Target, phosphopantetheine adenylyltransferase from Actinomycetes: MRAVFPGSFDPATQGHLDVARRAASMFDEVVMCVLTNPKKTGRLPLAERLALLADMTSDLANVTVDSSAGRLLVDYCRGAGIGVIVRGLRTLDDLEHELPMAQTNRHLSGIETLFVPADPAHAYISSTLISATTQR

Starting nanobody binder, numbered sequentially along the chain: EVQLLESGGGEVQPGGSLRLSCAASGFTAEIKASSWYRQAPGKQREWVSVIEDDGNAYYAESVKGRFTISRDNAKNTLYLQMSSLRAEDTAVYYCAKLVYDGNYFRNYWGQGTLVTVKP

This is the structural model for those sequences.
């Protein structure tokens, strides 16, 4: 099964690479797809986001890099033969935005979304986590 | 078969100028962007500038107004004009090309050319 890991990747981080590696161990192929907003230039030009992704994943034989602009993710998935969407989650705020989109994408296309919890070492060592471990 | 060869590095005084070149050969896939990166001793490689296939150029904040990227498509050569050079610009400079091979993006690197800014 082919999976897509979509995102802005602006820039890609070790946290993104960790999710990509874990997805690559579960699926036959993983496409990291940079989604762009035509009206907004991110922090890095698209070309540099793609170059970084290609370099970071060069040691992963079943990971490839692509981009998509001006189209719904599900339309990209149909054209690319994608069977599942992979997303990383760091926070409850992420989930609030991601869950309705996952439900909509399943309704429109039948494509399920898998959420991979971010590794705390890459996402944050927050004052909340530190407080929880140091409170007696 | 794909080759990128940087040249034009050397020693220069603070406030000086250098022009780097990157000659490209062996590319059969569509080139989407051409870039300059640099790596100072003990530092991570950092992006400096890019020129996209449509001719649009972009720069890192640290070099805006001092560096200019350009290309000569007839010679398959990428340039970086550096002016108002500072000690922190000392690095090995690499060119890179992002290509699309019909399905996926790939990035190719040159071997680098050393720029040293000294008093």
């Amino acid at each position: 099964m082919r999976a897509v890991f979509p995102g802005s990747f602006d820039p890609a981080t070790q946290g993104h690479l960790d999710v990509a590696r874990r997805a690559a161990s579960m699926f036959d192929e993983v496409v990291m797809c940079v989604l762009t907003n035509p009206k907004k230039t991110g922090r890095l030009p698209l070309a540099e986001r793609l170059a970084l992704l290609a370099d970071m994943t060069s040691d992963l034989a079943n990971v490839t890099v692509d981009s998509s602009a001006g189209r719904l993710l599900v339309d990209y998935c149909r054209g690319a033969g994608i069977g599942v969407i992979v997303r990383g989650l760091r926070t409850l705020d992420d989930l609030e935005h991601e869950l309705p989109m996952a439900q909509t994408n399943r309704h429109l296309s039948g494509i399920e979304t898998l959420f991979v919890p971010a590794d705390p070492a890459h996402a944050y060592i927050s004052s909340t986590l530190i407080s929880a471990t140091t409170q007696r | 078969e794909v080759q990128l060869l940087e040249s034009g590095g050397g020693e220069v005084q603070p406030g000086g100028s250098l022009r780097l070149s990157c000659a490209a050969s062996g590319f059969t896939a569509e080139i989407k962007a051409s870039s300059w990166y640099r790596q100072a001793p003990g530092k991570q490689r950092e992006w400096v500038s890019v020129i996209e296939d449509d001719g649009n150029a972009y720069y890192a904040e640290s070099v805006k107004g001092r560096f200019t990227i350009s290309r000569d498509n007839a010679k398959n050569t990428l340039y970086l004009q550096m002016s108002s050079l500072r000690a922190e610009d000392t690095a090995v400079y690499y060119c890179a090309k992002l290509v699309y091979d019909g399905n996926y993006f790939r990035n190719y690197w040159g071997q680098g050319t050393l720029v040293t800014v000294k008093p």

All structures and effects on binding were computed, and none was measured.

## Mutant 1: Ala33Ile

Ala33Ile in CDR1 was strongly disfavored by the calculation relative to the starting design, which remained the baseline. The alanine had only grazed Ala47 on a target helix, and with isoleucine the complex could not be placed reliably. The branched side chain probably needed more room than was available.

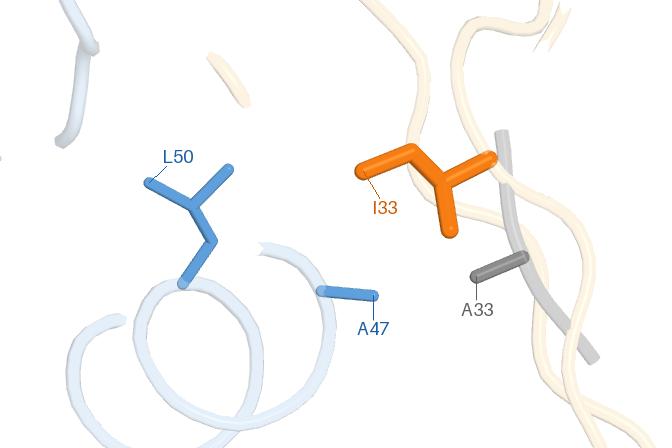
Ala33Ile, with the old side chain in gray, the new one in orange, and target Ala47 and Leu50 in blue. These views use one predicted model apiece and draw its polar contacts as dashes; a bond that most other predictions lack is treated as absent in the text.

## Mutant 2: Asn107Trp

Asn107Trp in CDR3 made binding far less likely, by the model. The asparagine had rested against target Ala51 and hydrogen-bonded to Asp55 on the same helix. No dependable pose emerged with tryptophan, suggesting that the indole was too bulky for this site.

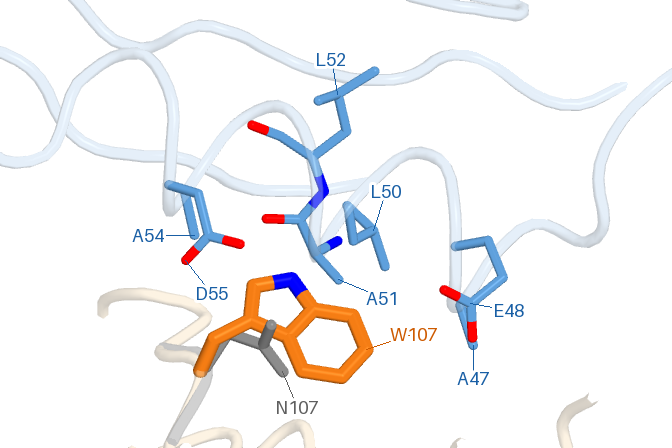
Asn107Trp laid onto the earlier design's pose, with target residues including Ala51, Ala54 and Asp55.

## Mutant 3: Tyr104His

The CDR3 substitution Tyr104His was superior by the score and entered the baseline. Histidine kept the tyrosine's packing against Thr64 on a target strand but lost its hydrogen bond to target Arg2. A smaller aromatic ring apparently sufficed, although the contacts did not explain the gain.

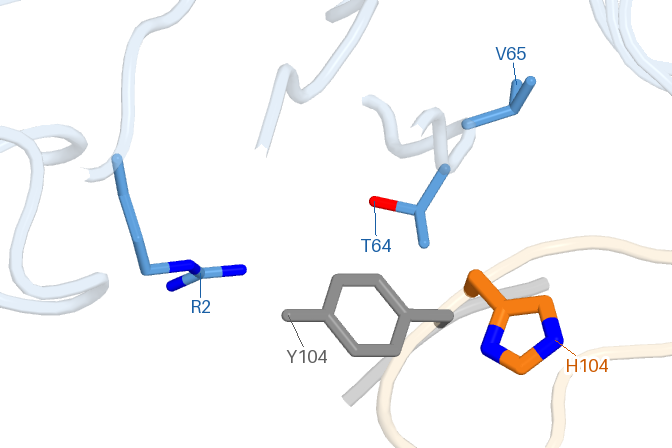
Tyr104His with target Arg2, Thr64 and Val65.

## Mutant 4: Asn107Gln

Asn107Gln was expected to reduce affinity and was not kept. Glutamine still lay against target Ala51 but made no hydrogen bond to Asp55, while binder Trp47 gained contact with target Leu44. The longer side chain may have left a polar amide at the interface without a partner.

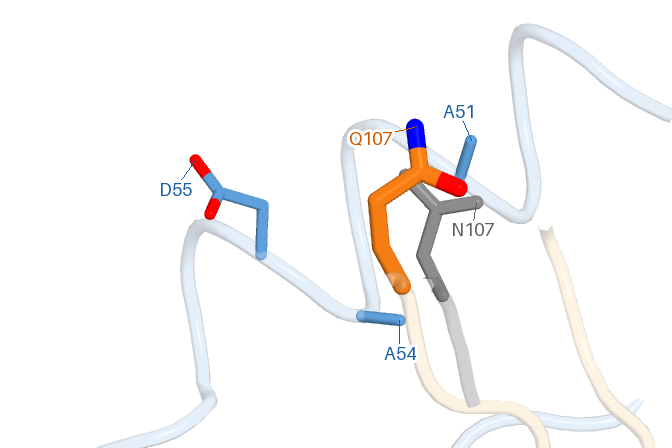
Asn107Gln with target Ala51, Ala54 and Asp55.

## Mutant 5: Ser35Tyr and Glu52Gly

The modelled interaction became much weaker with Ser35Tyr in CDR1 and Glu52Gly in CDR2. The serine had hydrogen-bonded to target Glu48, and the glutamate had skimmed target Pro45, Leu46 and Ala47. The mutant had no well-defined binding mode. Crowding by tyrosine was a plausible cause, but the two effects could not be separated.

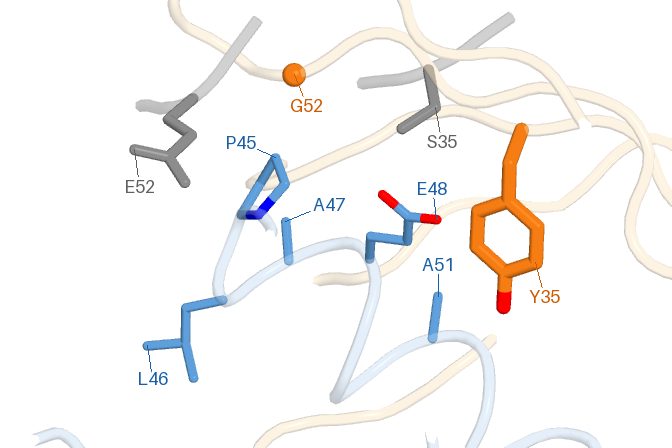
Ser35Tyr and Glu52Gly with target residues including Pro45, Ala47 and Glu48.

## Mutant 6: Glu52Met and Tyr58Lys

The CDR2 pair Glu52Met and Tyr58Lys was inferior to the baseline by the score. Methionine settled against target Ala47, which glutamate had only brushed, and lysine took over the tyrosine's contact with target Pro45. A flexible, charged chain may suit proline less well than an aromatic face does, though neither substitution was tested alone.

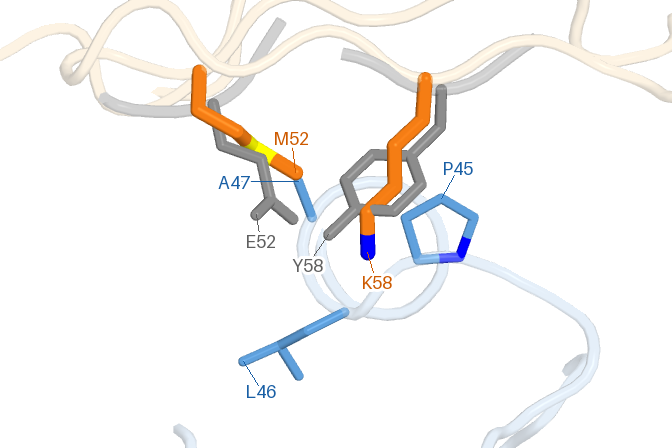
Glu52Met and Tyr58Lys with target Pro45, Leu46 and Ala47.

## Mutant 7: Ser35Lys

The calculation heavily disfavored Ser35Lys. The serine's hydrogen bond to target Glu48 gave way to marginal contact with Glu48 and Ala51. Binder Phe105 lost its backbone hydrogen bond to target Val65 and its packing on Asp66, and binder Trp109 lost its hydrogen bond to target Asp55. Binder Glu52 gained one to the backbone of target Ala47. Despite a charge complementary to Glu48, lysine seemed too long to fit without disturbing the interface.

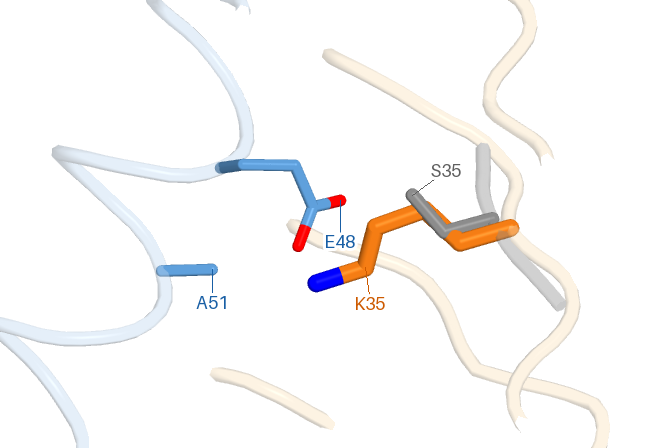
Ser35Lys with target Glu48 and Ala51.

## Mutant 8: His104Leu

With His104Leu, the nanobody was much less likely to bind, by the model. Histidine had leaned on target Thr64, whereas leucine made no lasting contact, and the neighboring binder Phe105 lost its backbone hydrogen bond to target Val65. A flat ring here may help align CDR3 with the target strand.

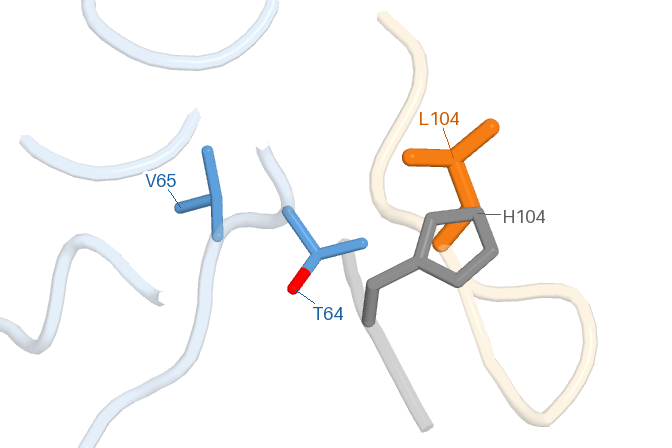
His104Leu with target Thr64 and Val65.

## Mutant 9: Glu30Pro and Asn107Leu

Together, Glu30Pro and Asn107Leu were expected to enhance affinity, and both joined the baseline. CDR1 position 30 had no persistent target contact before or after. Leucine retained packing on target Ala51 without the hydrogen bond to Asp55, and binder Val50 lost its packing on target Pro45. Leucine may have matched the nonpolar alanine surface better, or proline may have stiffened CDR1, but neither could be credited individually.

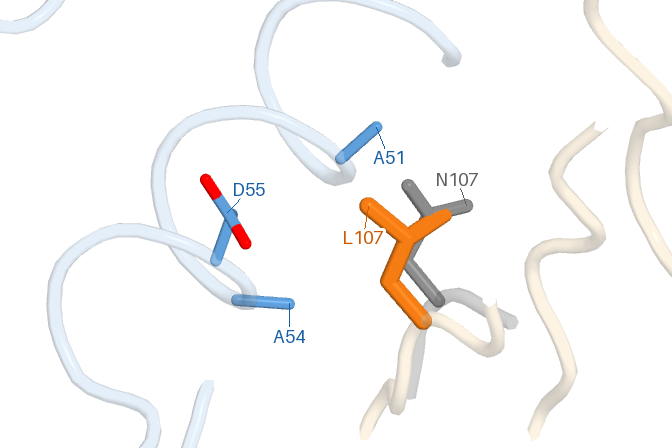
Asn107Leu with target Ala51, Ala54 and Asp55.

## Mutant 10: Leu98Glu and Leu107Tyr

Combining Leu98Glu and Leu107Tyr in CDR3 greatly weakened the modelled interaction. Binder Leu98 had covered target Ala47, Leu50 and Ala51, with binder Leu107 also meeting Ala51. No credible complex was obtained for the mutant. Burying a carboxylate on this hydrophobic patch, adding a large ring beside it, or both could have been responsible.

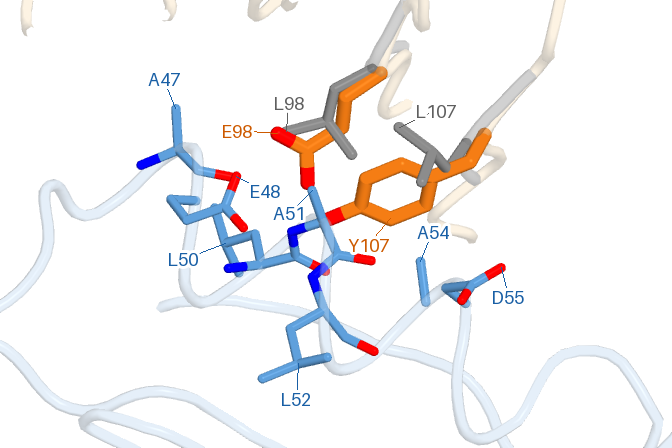
Leu98Glu and Leu107Tyr laid onto the earlier design's pose, with target residues including Ala47, Leu50 and Ala51.

## Mutant 11: Phe105Trp

By the score, Phe105Trp in CDR3 was inferior to the baseline. Phenylalanine had packed against target Leu50, Val65 and Asp66 and formed a backbone-to-backbone hydrogen bond with Val65. Tryptophan still met Leu50 and Val65 and hydrogen-bonded to the latter's backbone, but no longer packed against Asp66. The smaller ring probably fitted better between the target's helix and strand.

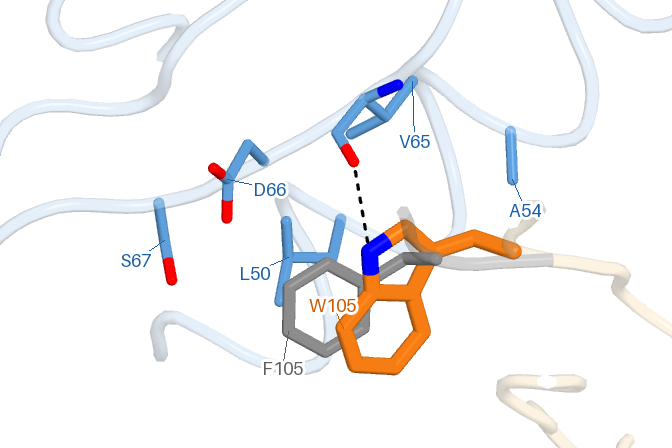
Phe105Trp with target residues including Leu50, Val65 and Asp66.

## Mutant 12: Tyr58His

Tyr58His left the modelled interaction essentially unchanged, and the baseline kept tyrosine. Both side chains lay against Pro45 in a target loop, suggesting that an aromatic face mattered more here than the tyrosine hydroxyl.

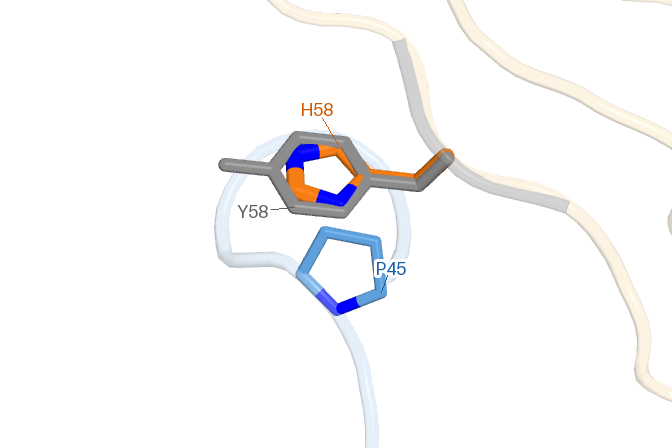
Tyr58His with target Pro45.

## Mutant 13: Ala33Leu

A large reduction in affinity was expected from Ala33Leu. The alanine had made glancing contact with target Ala47, and the mutant could not be positioned with confidence. As isoleucine had behaved likewise, the limit appeared to be side-chain size, wherever the branch lay.

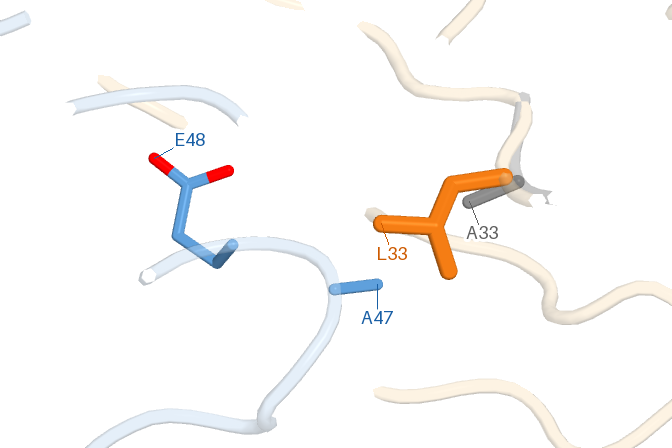
Ala33Leu laid onto the earlier design's pose, with target Ala47 and Glu48.

## Mutant 14: Asn103Gly

The calculation favored Asn103Gly in CDR3, and it was carried into the baseline. Asparagine and glycine both only brushed target Val65 and Asp66, so the contacts did not account for the result. Glycine may have allowed a less strained loop conformation next to binder His104 and Phe105.

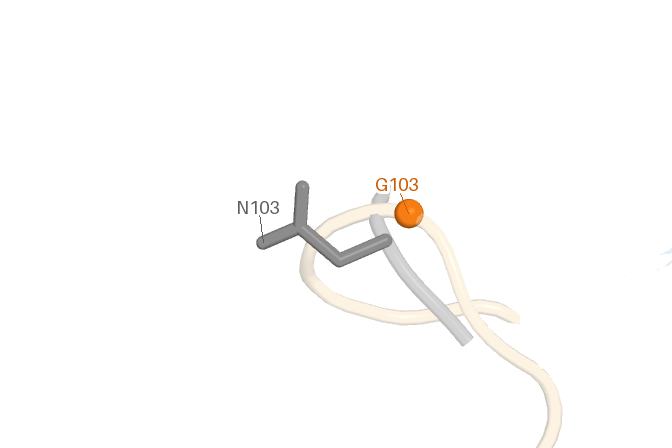
Asn103Gly, with no target residue close enough to be drawn.

## Mutant 15: Leu98Ile and Leu107Ile

The mutant bearing Leu98Ile and Leu107Ile was far inferior by the score. It adopted a different pose, in which binder residue 98 kept target Ala47 and Ala51 but exchanged Leu50 for Glu48. Binder residue 107 met target Asp55 as well as Ala51. Because isoleucine is similarly hydrophobic but branches nearer the backbone, shape at one or both positions was the likely cause.

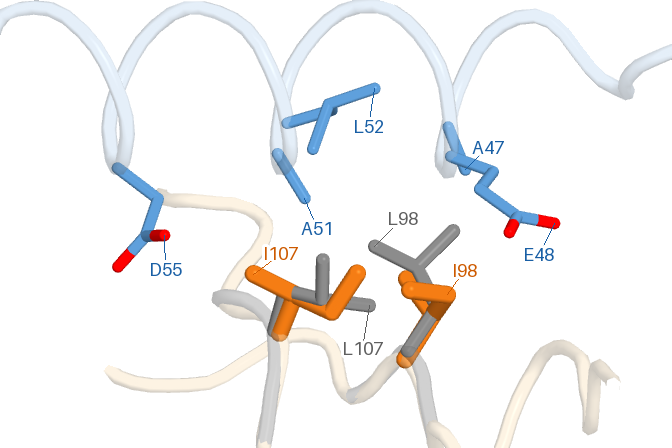
Leu98Ile and Leu107Ile, with the old binder laid onto the new pose and target residues including Glu48, Ala51 and Asp55.

## Mutant 16: Glu52Trp and His104Val

Binding became far less likely, by the model, with Glu52Trp and His104Val. In the baseline, binder Glu52 had packed against target Ala47 and binder His104 against target Thor64, whereas the mutant gave no trustworthy pose. Tryptophan may have crowded the helix, and valine, like leucine earlier, lacked a ring at position 104. Their separate contributions were unresolved.

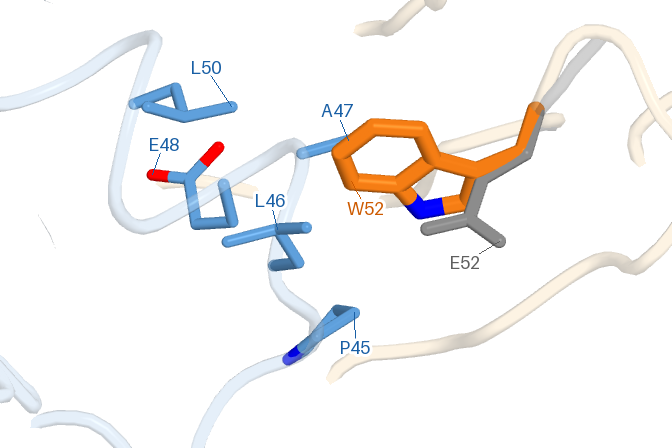
Glu52Trp laid onto the earlier design's pose, with target residues including Pro45, Leu46 and Ala47.

## Mutant 17: Tyr58Ile and Leu107Gln

Tyr58Ile with Leu107Gln was expected to reduce affinity sharply. The new side chains preserved packing on target Pro45 and Ala51, respectively, but binder Glu52 and Trp109 lost theirs on target Ala47 and Asp55. Glutamine at 107 had already been disfavored against asparagine, and removing the ring at 58 may have added to the cost.

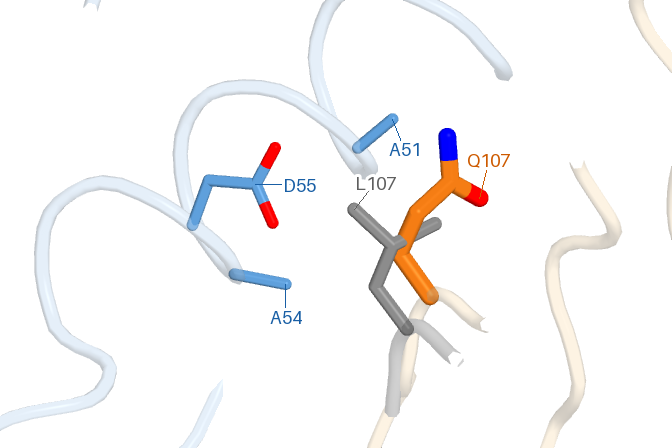
Leu107Gln with target Ala51, Ala54 and Asp55.

## Final design and target preferences

Mutant 14 was the best design overall, carrying Glu30Pro, Asn103Gly, Tyr104His and Asn107Leu. The calculation strongly favored it over the start, and its interface was predicted with confidence.

Final sequence: EVQLLESGGGEVQPGGSLRLSCAASGFTAPIKASSWYRQAPGKQREWVSVIEDDGNAYYAESVKGRFTISRDNAKNTLYLQMSSLRAEDTAVYYCAKLVYDGGHFRLYWGQGTLVTVKP

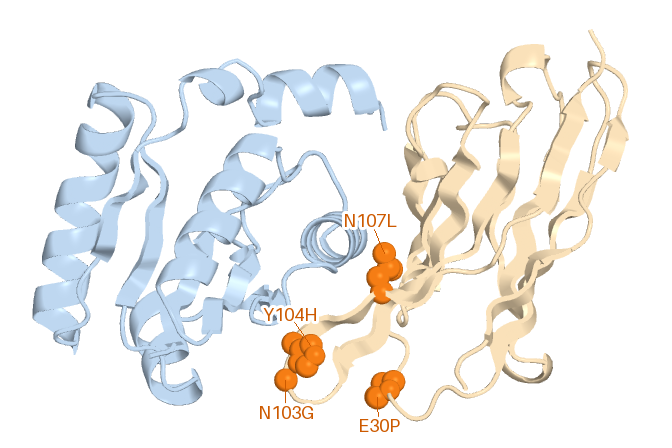
The final complex, with the target in pale blue, the binder in pale orange and side chains that differ from the start as orange spheres.

The predictions favored a binder that covered the target's Ala47, Leu50 and Ala51 with closely fitting hydrophobic side chains: leucine at 98 and 107 and phenylalanine at 105. Along the adjacent target strand, they favored histidine at binder position 104 against Thr64, a preceding glycine, and a backbone hydrogen bond from binder Phe105 to Val65. Target Pro45 was covered by binder Trp47, Val50 and a ring at 58, either tyrosine or histidine. Binder Tyr37, Trp109 and Tyr100, none of which was varied, supplied hydrogen bonds to the target's acidic Glu48, Asp55 and Asp66, respectively.

The predictions also favored keeping binder Ala33 and Ser35 small, and avoiding leucine at 104, tryptophan at 105, and tryptophan or glutamine at 107. Charge at 98, isoleucine at 98 or 107, nonaromatic residues at 58 and replacements of binder Glu52 were disfavored as well, although only paired substitutions supported those cautions.